Interviewer: The target is a recombinase domain-containing protein from unclassified Massilia.

Target sequence: MTKEITPKLAHFAAMNAIKIARADKFALSLQAQIEELKASELTPHQMAHELNERGYRTPRRHYWTYKSVQDVCARLDAITKTAVDTANAADATTSF

Starting minibinder: SIAAQLRRAEQLFKRLVTAVLLQRHGLISAADVERVRASVIAGLASLSPEVRDAMIVPIDNLLRDPDGDPESDRNDRAFLQ

A model of the two together, with the target as the first chain:
């Protein structure tokens, strides 16, 4: 005997997709701060120190470390690439 | 199978989540989001009506956000909640 719970499972699948995107959302919320610190030519260790001094914390509310700064920078780089690829696909479709 | 179709629906929905997020941060245009939405809808149409119809509410909820007003821009410390 089969129970049809497809709407619940679809809802969980949608929530899982949103949950996976949470890291991208967090990284984007810091994009301006990260770009400012990069423009000041800080090392990742110096960037972690500055983020902590300004009261920023990671999503799990830990202090920033060299590694967590590298991780968020890599994520922002990947997000930028995705945005370029998405916009280029649009241009290719509508361009003459 | 339903499980495989749900995994496919999740993948399609994630593409739309990402596009909305990018548009809210000014990285892609609203037209780009609409094209992604159309692609996701087309992908869902290839699945059973049961799975396709179950995704309507999540998609509608995702798209109701205010245009051009990223949630994270309200406060530098929004993630400290």
């Amino acid at each position: 005997m089969t129970k049809e719970i497809t709407p619940k499972l679809a809802h969980f699948a949608a929530m899982n997709a949103i949950k996976i995107a949470r890291a991208d959302k967090f990284a984007l919320s810091l994009q301006a701060q990260i770009e400012e610190l990069k423009a000041s030519e800080l090392t990742p260790h110096q960037m972690a120190h500055e983020l902590n001094e300004r009261g920023y914390r990671t999503p799990r509310r830990h202090y920033w470390t060299y590694k967590s700064v590298q991780d968020v920078c890599a994520r922002l780089d990947a997000i930028t690439k995705t945005a370029v690829d998405t916009a280029n696909a649009a241009d290719a479709t509508t361009s003459f | 199978s339903i499980a495989a179709q749900l995994r496919r629906a999740e993948q399609l929905f994630k593409r739309l989540v990402t596009a909305v997020l990018l548009q809210r941060h000014g990285l892609i245009s609203a037209a780009d989001v609409e094209r992604v939405r159309a692609s996701v809808i087309a992908g869902l149409a290839s699945l059973s009506p049961e799975v396709r119809d179950a995704m309507i509410v999540p998609i509608d909820n995702l798209l109701r956000d205010p245009d051009g007003d990223p949630e994270s821009d309200r406060n530098d410390r929004a993630f400290l909640q």

Designer: All structures and binding outcomes here are predictions, with no experiments behind them.

Interviewer: Would the variant with E10N and R77A bind less well than the starting design?

Designer: Yes, it is predicted to bind less well. Binder Glu10, in helix 1, rests against target Ala13 and hydrogen-bonds to target Asn16, while the binder's loop residue Arg77 has no lasting contact. The variant cannot be placed reliably. Losing Glu10 is the likelier cause, but the changes aren't separated.

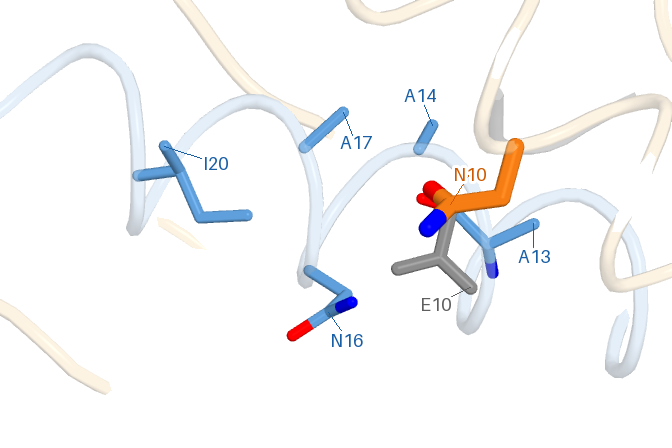
E10N, with the old side chain gray, the new one orange, and target Ala13, Asn16 and their neighbours blue. Throughout, dashed lines are the polar contacts of just the one model drawn; only those that persist from model to model count as bonds in the text.

Interviewer: Does L80Y strengthen or weaken the complex?

Designer: Neither, as modelled, so the starting design stays. Binder Leu80 sits in a loop without a steady partner, and tyrosine only grazes target Tyr56. Binder Phe79 also meets target Pro59, to no clear benefit.

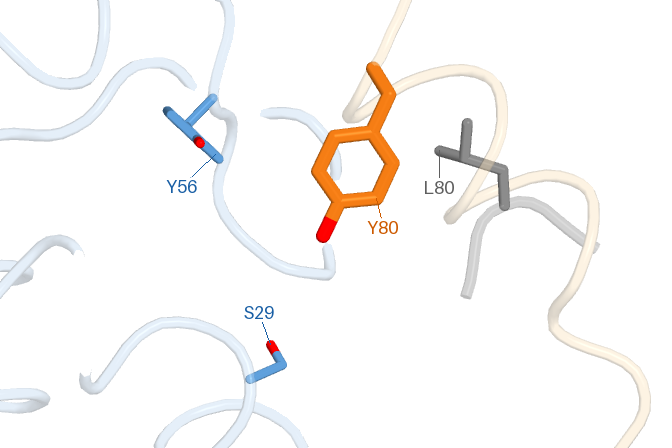
L80Y near target Ser29 and Tyr56, with the old binder laid onto the new pose.

Interviewer: Do E10L and H25M together favour or disfavour binding?

Designer: They strongly disfavour predicted binding. Leucine cannot make binder Glu10's hydrogen bond to target Asn16, and methionine replaces a helix 1 histidine that leans on target Leu28. No dependable pose emerges, and neither change can be blamed alone.

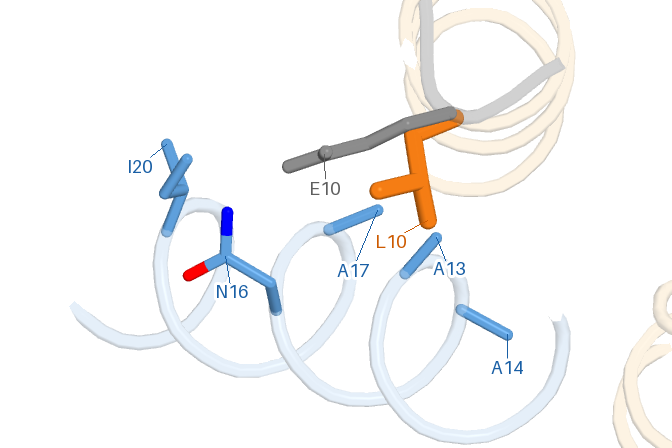
E10L near target Ala13, Asn16 and Ala17, with the variant laid onto the earlier design's pose.

Interviewer: Should R35L be avoided?

Designer: Yes, predicted binding drops. Binder Arg35, in helix 2, hydrogen-bonds to the backbone of target Thr86 and lies against target Ala90. Leucine is shorter and its side chain cannot donate that bond, which may explain the drop, though the variant's placement is uncertain.

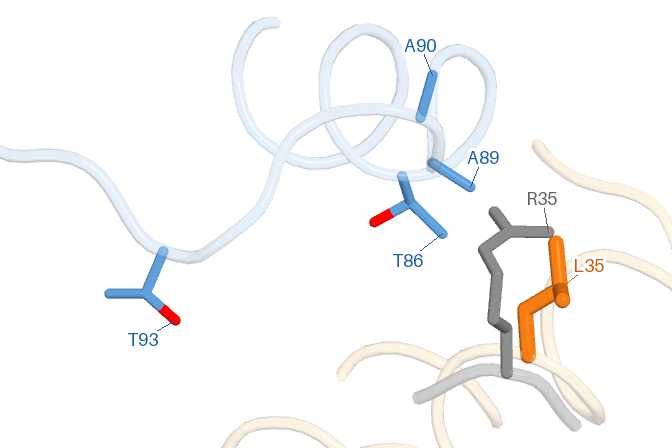
R35L with target Thr86, Ala89, Ala90 and Thr93.

Interviewer: Is E10Y an improvement or a regression in binding?

Designer: A predicted regression. Tyrosine keeps the contacts with target Ala13 and Asn16 and adds Ala17, but the hydrogen bond to Asn16 disappears and the binder shifts. Glutamate's fit to that amide seems worth more than a ring's extra surface.

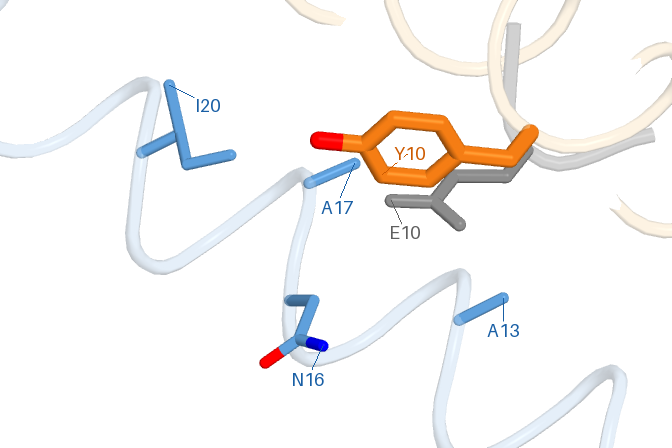
E10Y with target Ala13, Asn16, Ala17 and Ile20.

Interviewer: Would the K14Y variant bind less well than the starting design?

Designer: No, it is expected to bind better, and it becomes the best design so far. Binder Lys14, in helix 1, only brushes target Ala17 and Ile20. Tyrosine settles against both, reaches target Ala21 and hydrogen-bonds to target Asp24. A nonpolar patch bordered by a carboxylate plausibly suits a ring tipped with a hydroxyl.

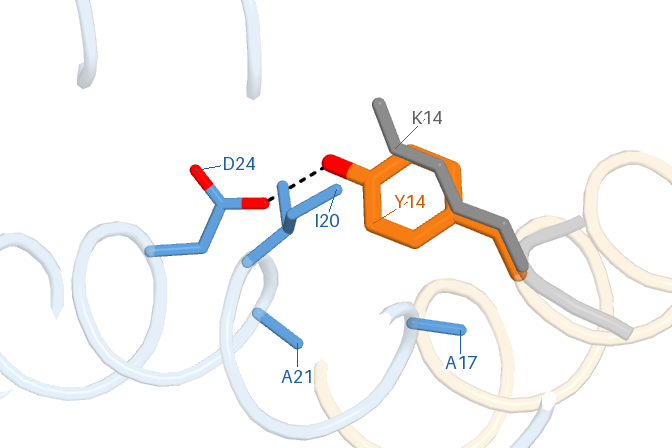
K14Y with target Ala17, Ile20, Ala21 and Asp24.

Interviewer: Does adding E50G strengthen or weaken that complex?

Designer: It weakens the modelled complex. Binder Glu50, in helix 3, sits against target Thr6 and hydrogen-bonds to it, whereas glycine hardly reaches it. The lost bond probably matters, and glycine may also loosen the helix.

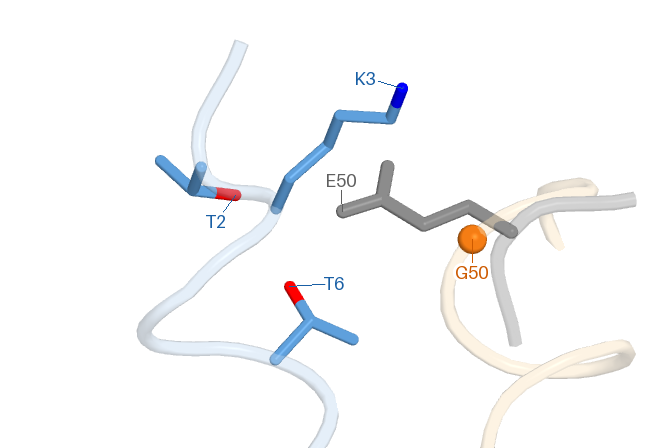
E50G with target Thr2, Lys3 and Thr6.

Interviewer: Comment on whether H25S favours or disfavours binding.

Designer: It disfavours binding in the prediction. Binder His25 lies against target Leu28, which serine only skims. A small polar side chain probably leaves too much of that leucine uncovered.

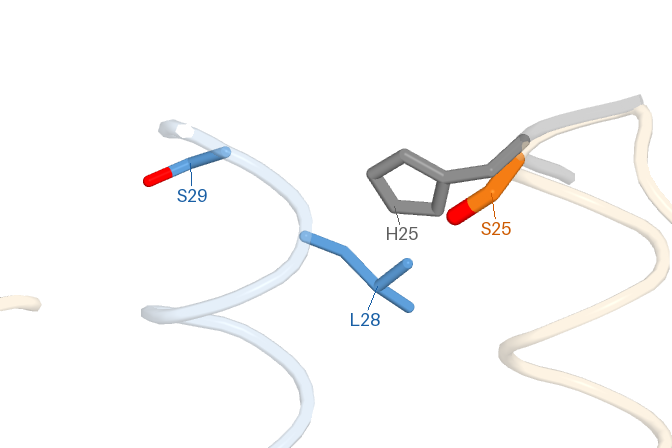
H25S with target Leu28 and Ser29.

Interviewer: Should D69T be avoided?

Designer: Yes, computed binding falls. Binder Asp69 is in a loop with no persistent target contact, and threonine gains one with target Ile18. The contacts don't explain this loss.

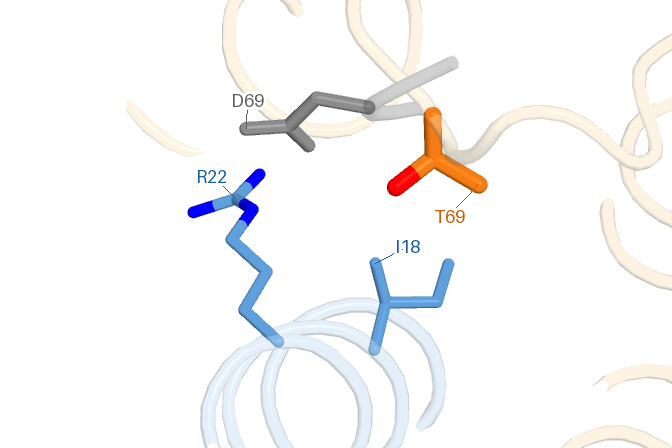
D69T with target Ile18 and Arg22.

Interviewer: Is E50Y an improvement or a regression over the best design so far?

Designer: A regression in predicted binding. Tyrosine rests on target Lys3 and Thr6 but lacks glutamate's hydrogen bond to Thr6. Both a tiny and a large replacement lose that bond and fare worse, suggesting that it counts for more than bulk.

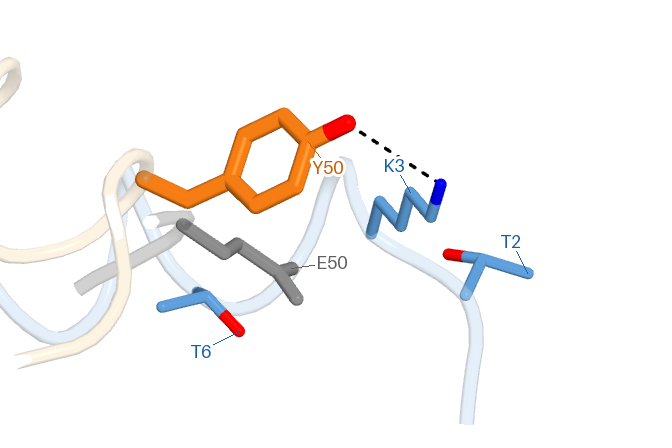
E50Y with target Thr2, Lys3 and Thr6.

Interviewer: Would the L6W variant bind less well than the best design so far?

Designer: No, it is predicted to bind about as well, and it isn't kept. Binder Leu6, in helix 1, contacts target Leu9 and Ala10, and tryptophan extends this to Thr6. However, binder Glu10 loses its hydrogen bond to target Asn16, and binder Ala54 its contact with target Thr6. The gain and losses may cancel.

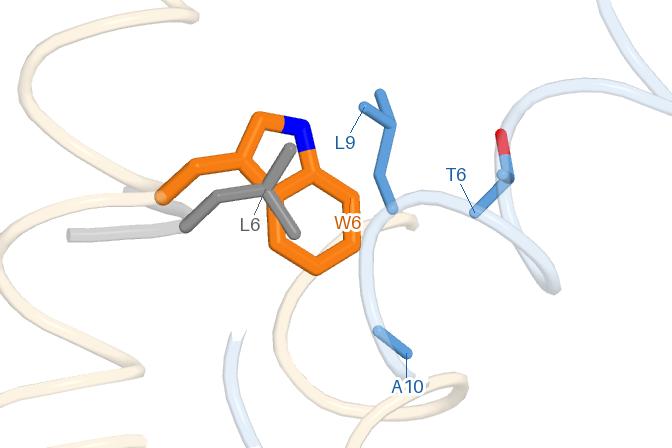
L6W with target Thr6, Leu9 and Ala10.

Interviewer: Does L21R strengthen or weaken the complex?

Designer: It greatly weakens the predicted complex. Binder Leu21, in helix 1, nestles against target Asp24, Lys25 and Leu28. With arginine there is no trustworthy pose to inspect, but a long, positively charged side chain is probably a poor match for that lysine and leucine.

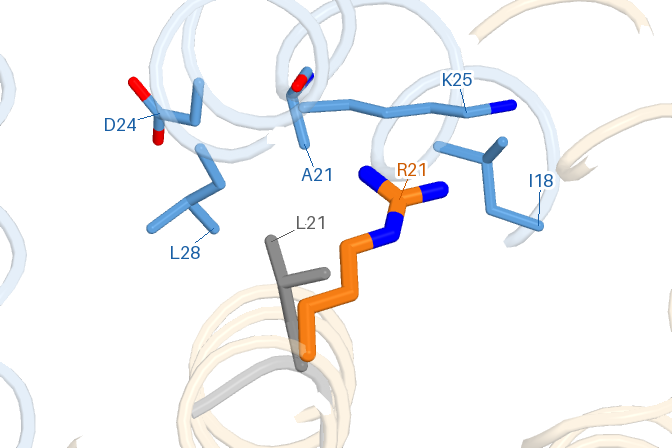
L21R with target Asp24, Lys25, Leu28 and nearby residues.

Interviewer: Does L21W favour or disfavour binding?

Designer: It heavily disfavours modelled binding. Tryptophan keeps the contact with target Lys25 but loses Asp24 and Leu28, and a new contact between binder Pro70 and target Met15 doesn't compensate. Taken with arginine, this suggests that the site needs leucine's size and shape as well as its nonpolar character.

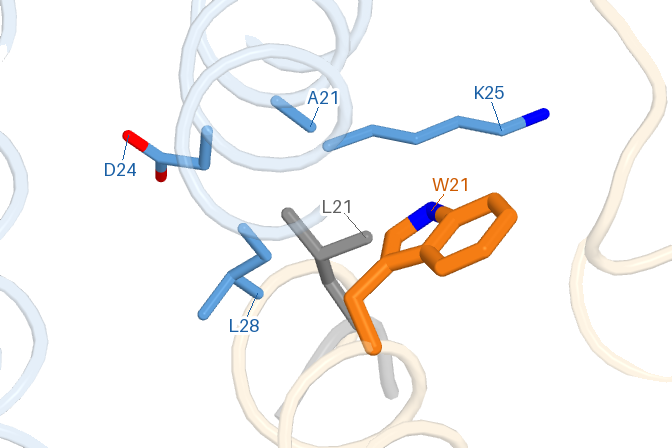
L21W with target Ala21, Asp24, Lys25 and Leu28.

Interviewer: Should the combination of V17N and P70Q be avoided?

Designer: Yes, expected binding drops sharply. Binder Val17, in helix 1, lightly touches target Ile18 and Ala21, while asparagine sits against Ala21 alone. In the binder's loop, Pro70 has no stable contact and glutamine just reaches target Ile18. Burying a polar amide or losing proline's rigidity could be costly, but their effects can't be told apart.

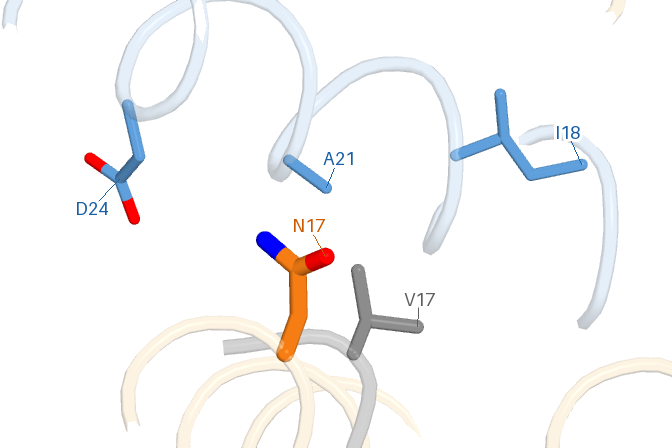
V17N with target Ile18, Ala21 and Asp24.

Interviewer: In terms of binding, is F13L an improvement or a regression?

Designer: A large predicted regression. Binder Phe13, in helix 1, spans target Ala14, Ala17 and Ile18, whereas leucine covers only Ala14. The pose moves, and binder Tyr14 loses target Ala17. Binder Val17, Leu62 and Asp67 pick up target Ala21, Ile18 and Lys25 respectively, without making up the loss. The broad ring seems to help seat the helix.

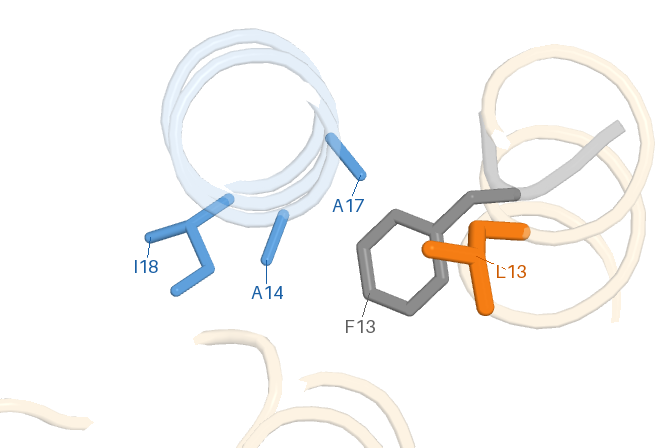
F13L with target Ala14, Ala17 and Ile18.

Interviewer: Would the P58E variant bind less well than the best design so far?

Designer: No, it is predicted to bind better, and the change is carried forward with K14Y. Binder Pro58, in helix 3, touches target Ala14. Glutamate keeps that contact and also lies against target His11, hydrogen-bonding to it. This apparently outweighs binder Leu6 losing target Ala10 and binder Ala54 losing target Thr6. Removing a proline may also steady the helix.

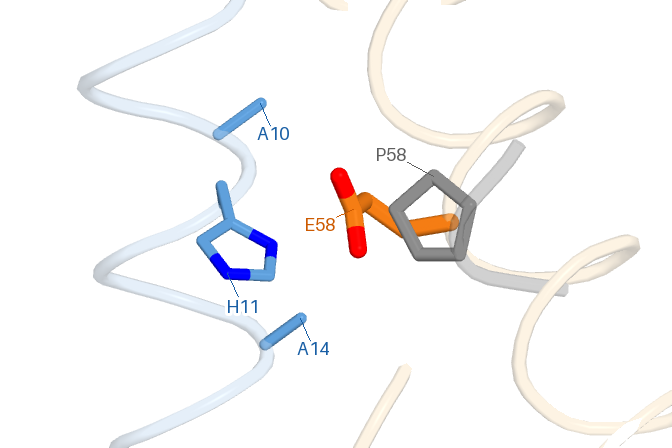
P58E with target Ala10, His11 and Ala14.

Interviewer: Do T18V and E71L together strengthen or weaken the complex?

Designer: They strengthen the modelled complex, and both are kept. At binder position 18, in helix 1, valine grazes target Asp24 and Thr82 just as threonine does. Binder Glu71, in a loop, has no regular partner, but leucine lies against target Ile18 and Lys25, with a backbone hydrogen bond to the lysine. Binder Glu10 also gains target Ala17, and binder Val17 gains target Ala21. The leucine offers a plausible explanation, but neither change appears alone.

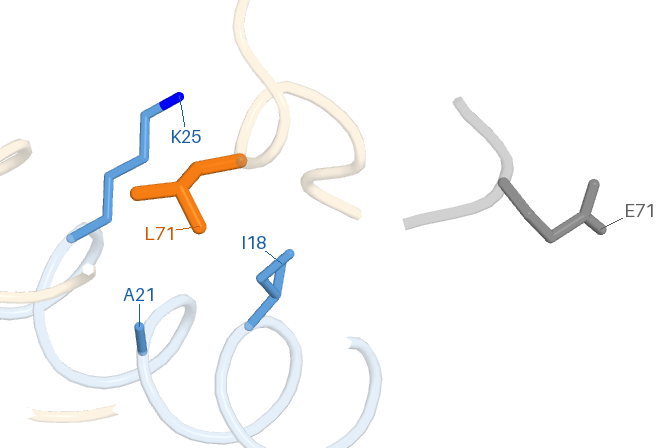
E71L near target Ile18, Ala21 and Lys25, with the old binder laid onto the new pose.

Interviewer: Which design is best overall?

Designer: The one carrying K14Y, T18V, P58E and E71L. It is predicted to bind far better than the start, with a confidently modelled interface.

Final sequence: SIAAQLRRAEQLFYRLVVAVLLQRHGLISAADVERVRASVIAGLASLSPEVRDAMIVEIDNLLRDPDGDPLSDRNDRAFLQ

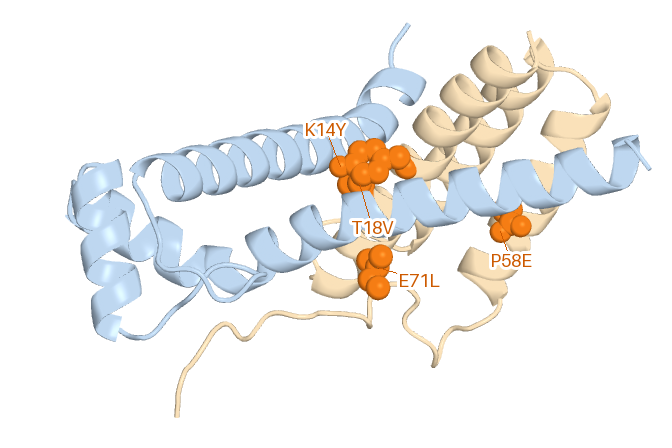
The final complex, with the target pale blue, the binder pale orange and side chains that differ from the start as orange spheres.

Interviewer: What does this target want from a binder?

Designer: The predictions favour a binder helix fitted closely along the target's alanine-rich helix. On the binder, that means aromatic Phe13 over target Ala14 and Ile18, Tyr14 covering nonpolar surface while bonding to target Asp24, and Leu21 and His25 against target Leu28. Nonpolar binder Val17 and Leu71 add cover for target Ile18, though their separate contributions are unknown.

Around this core, they favour specific hydrogen bonds: binder Glu10 to target Asn16, binder Glu58 to target His11, and binder Arg35 to the backbone of target Thr86. Binder Asp69 ends up in a salt bridge with target Lys25. Binder Glu50 fares better than either replacement, although it is not among the final contacts.

They argue against bulky or positively charged replacements for binder Leu21, smaller side chains at binder positions 13 and 25, the V17N and P70Q pair, and swapping a hydrogen-bonding side chain merely for more contact surface.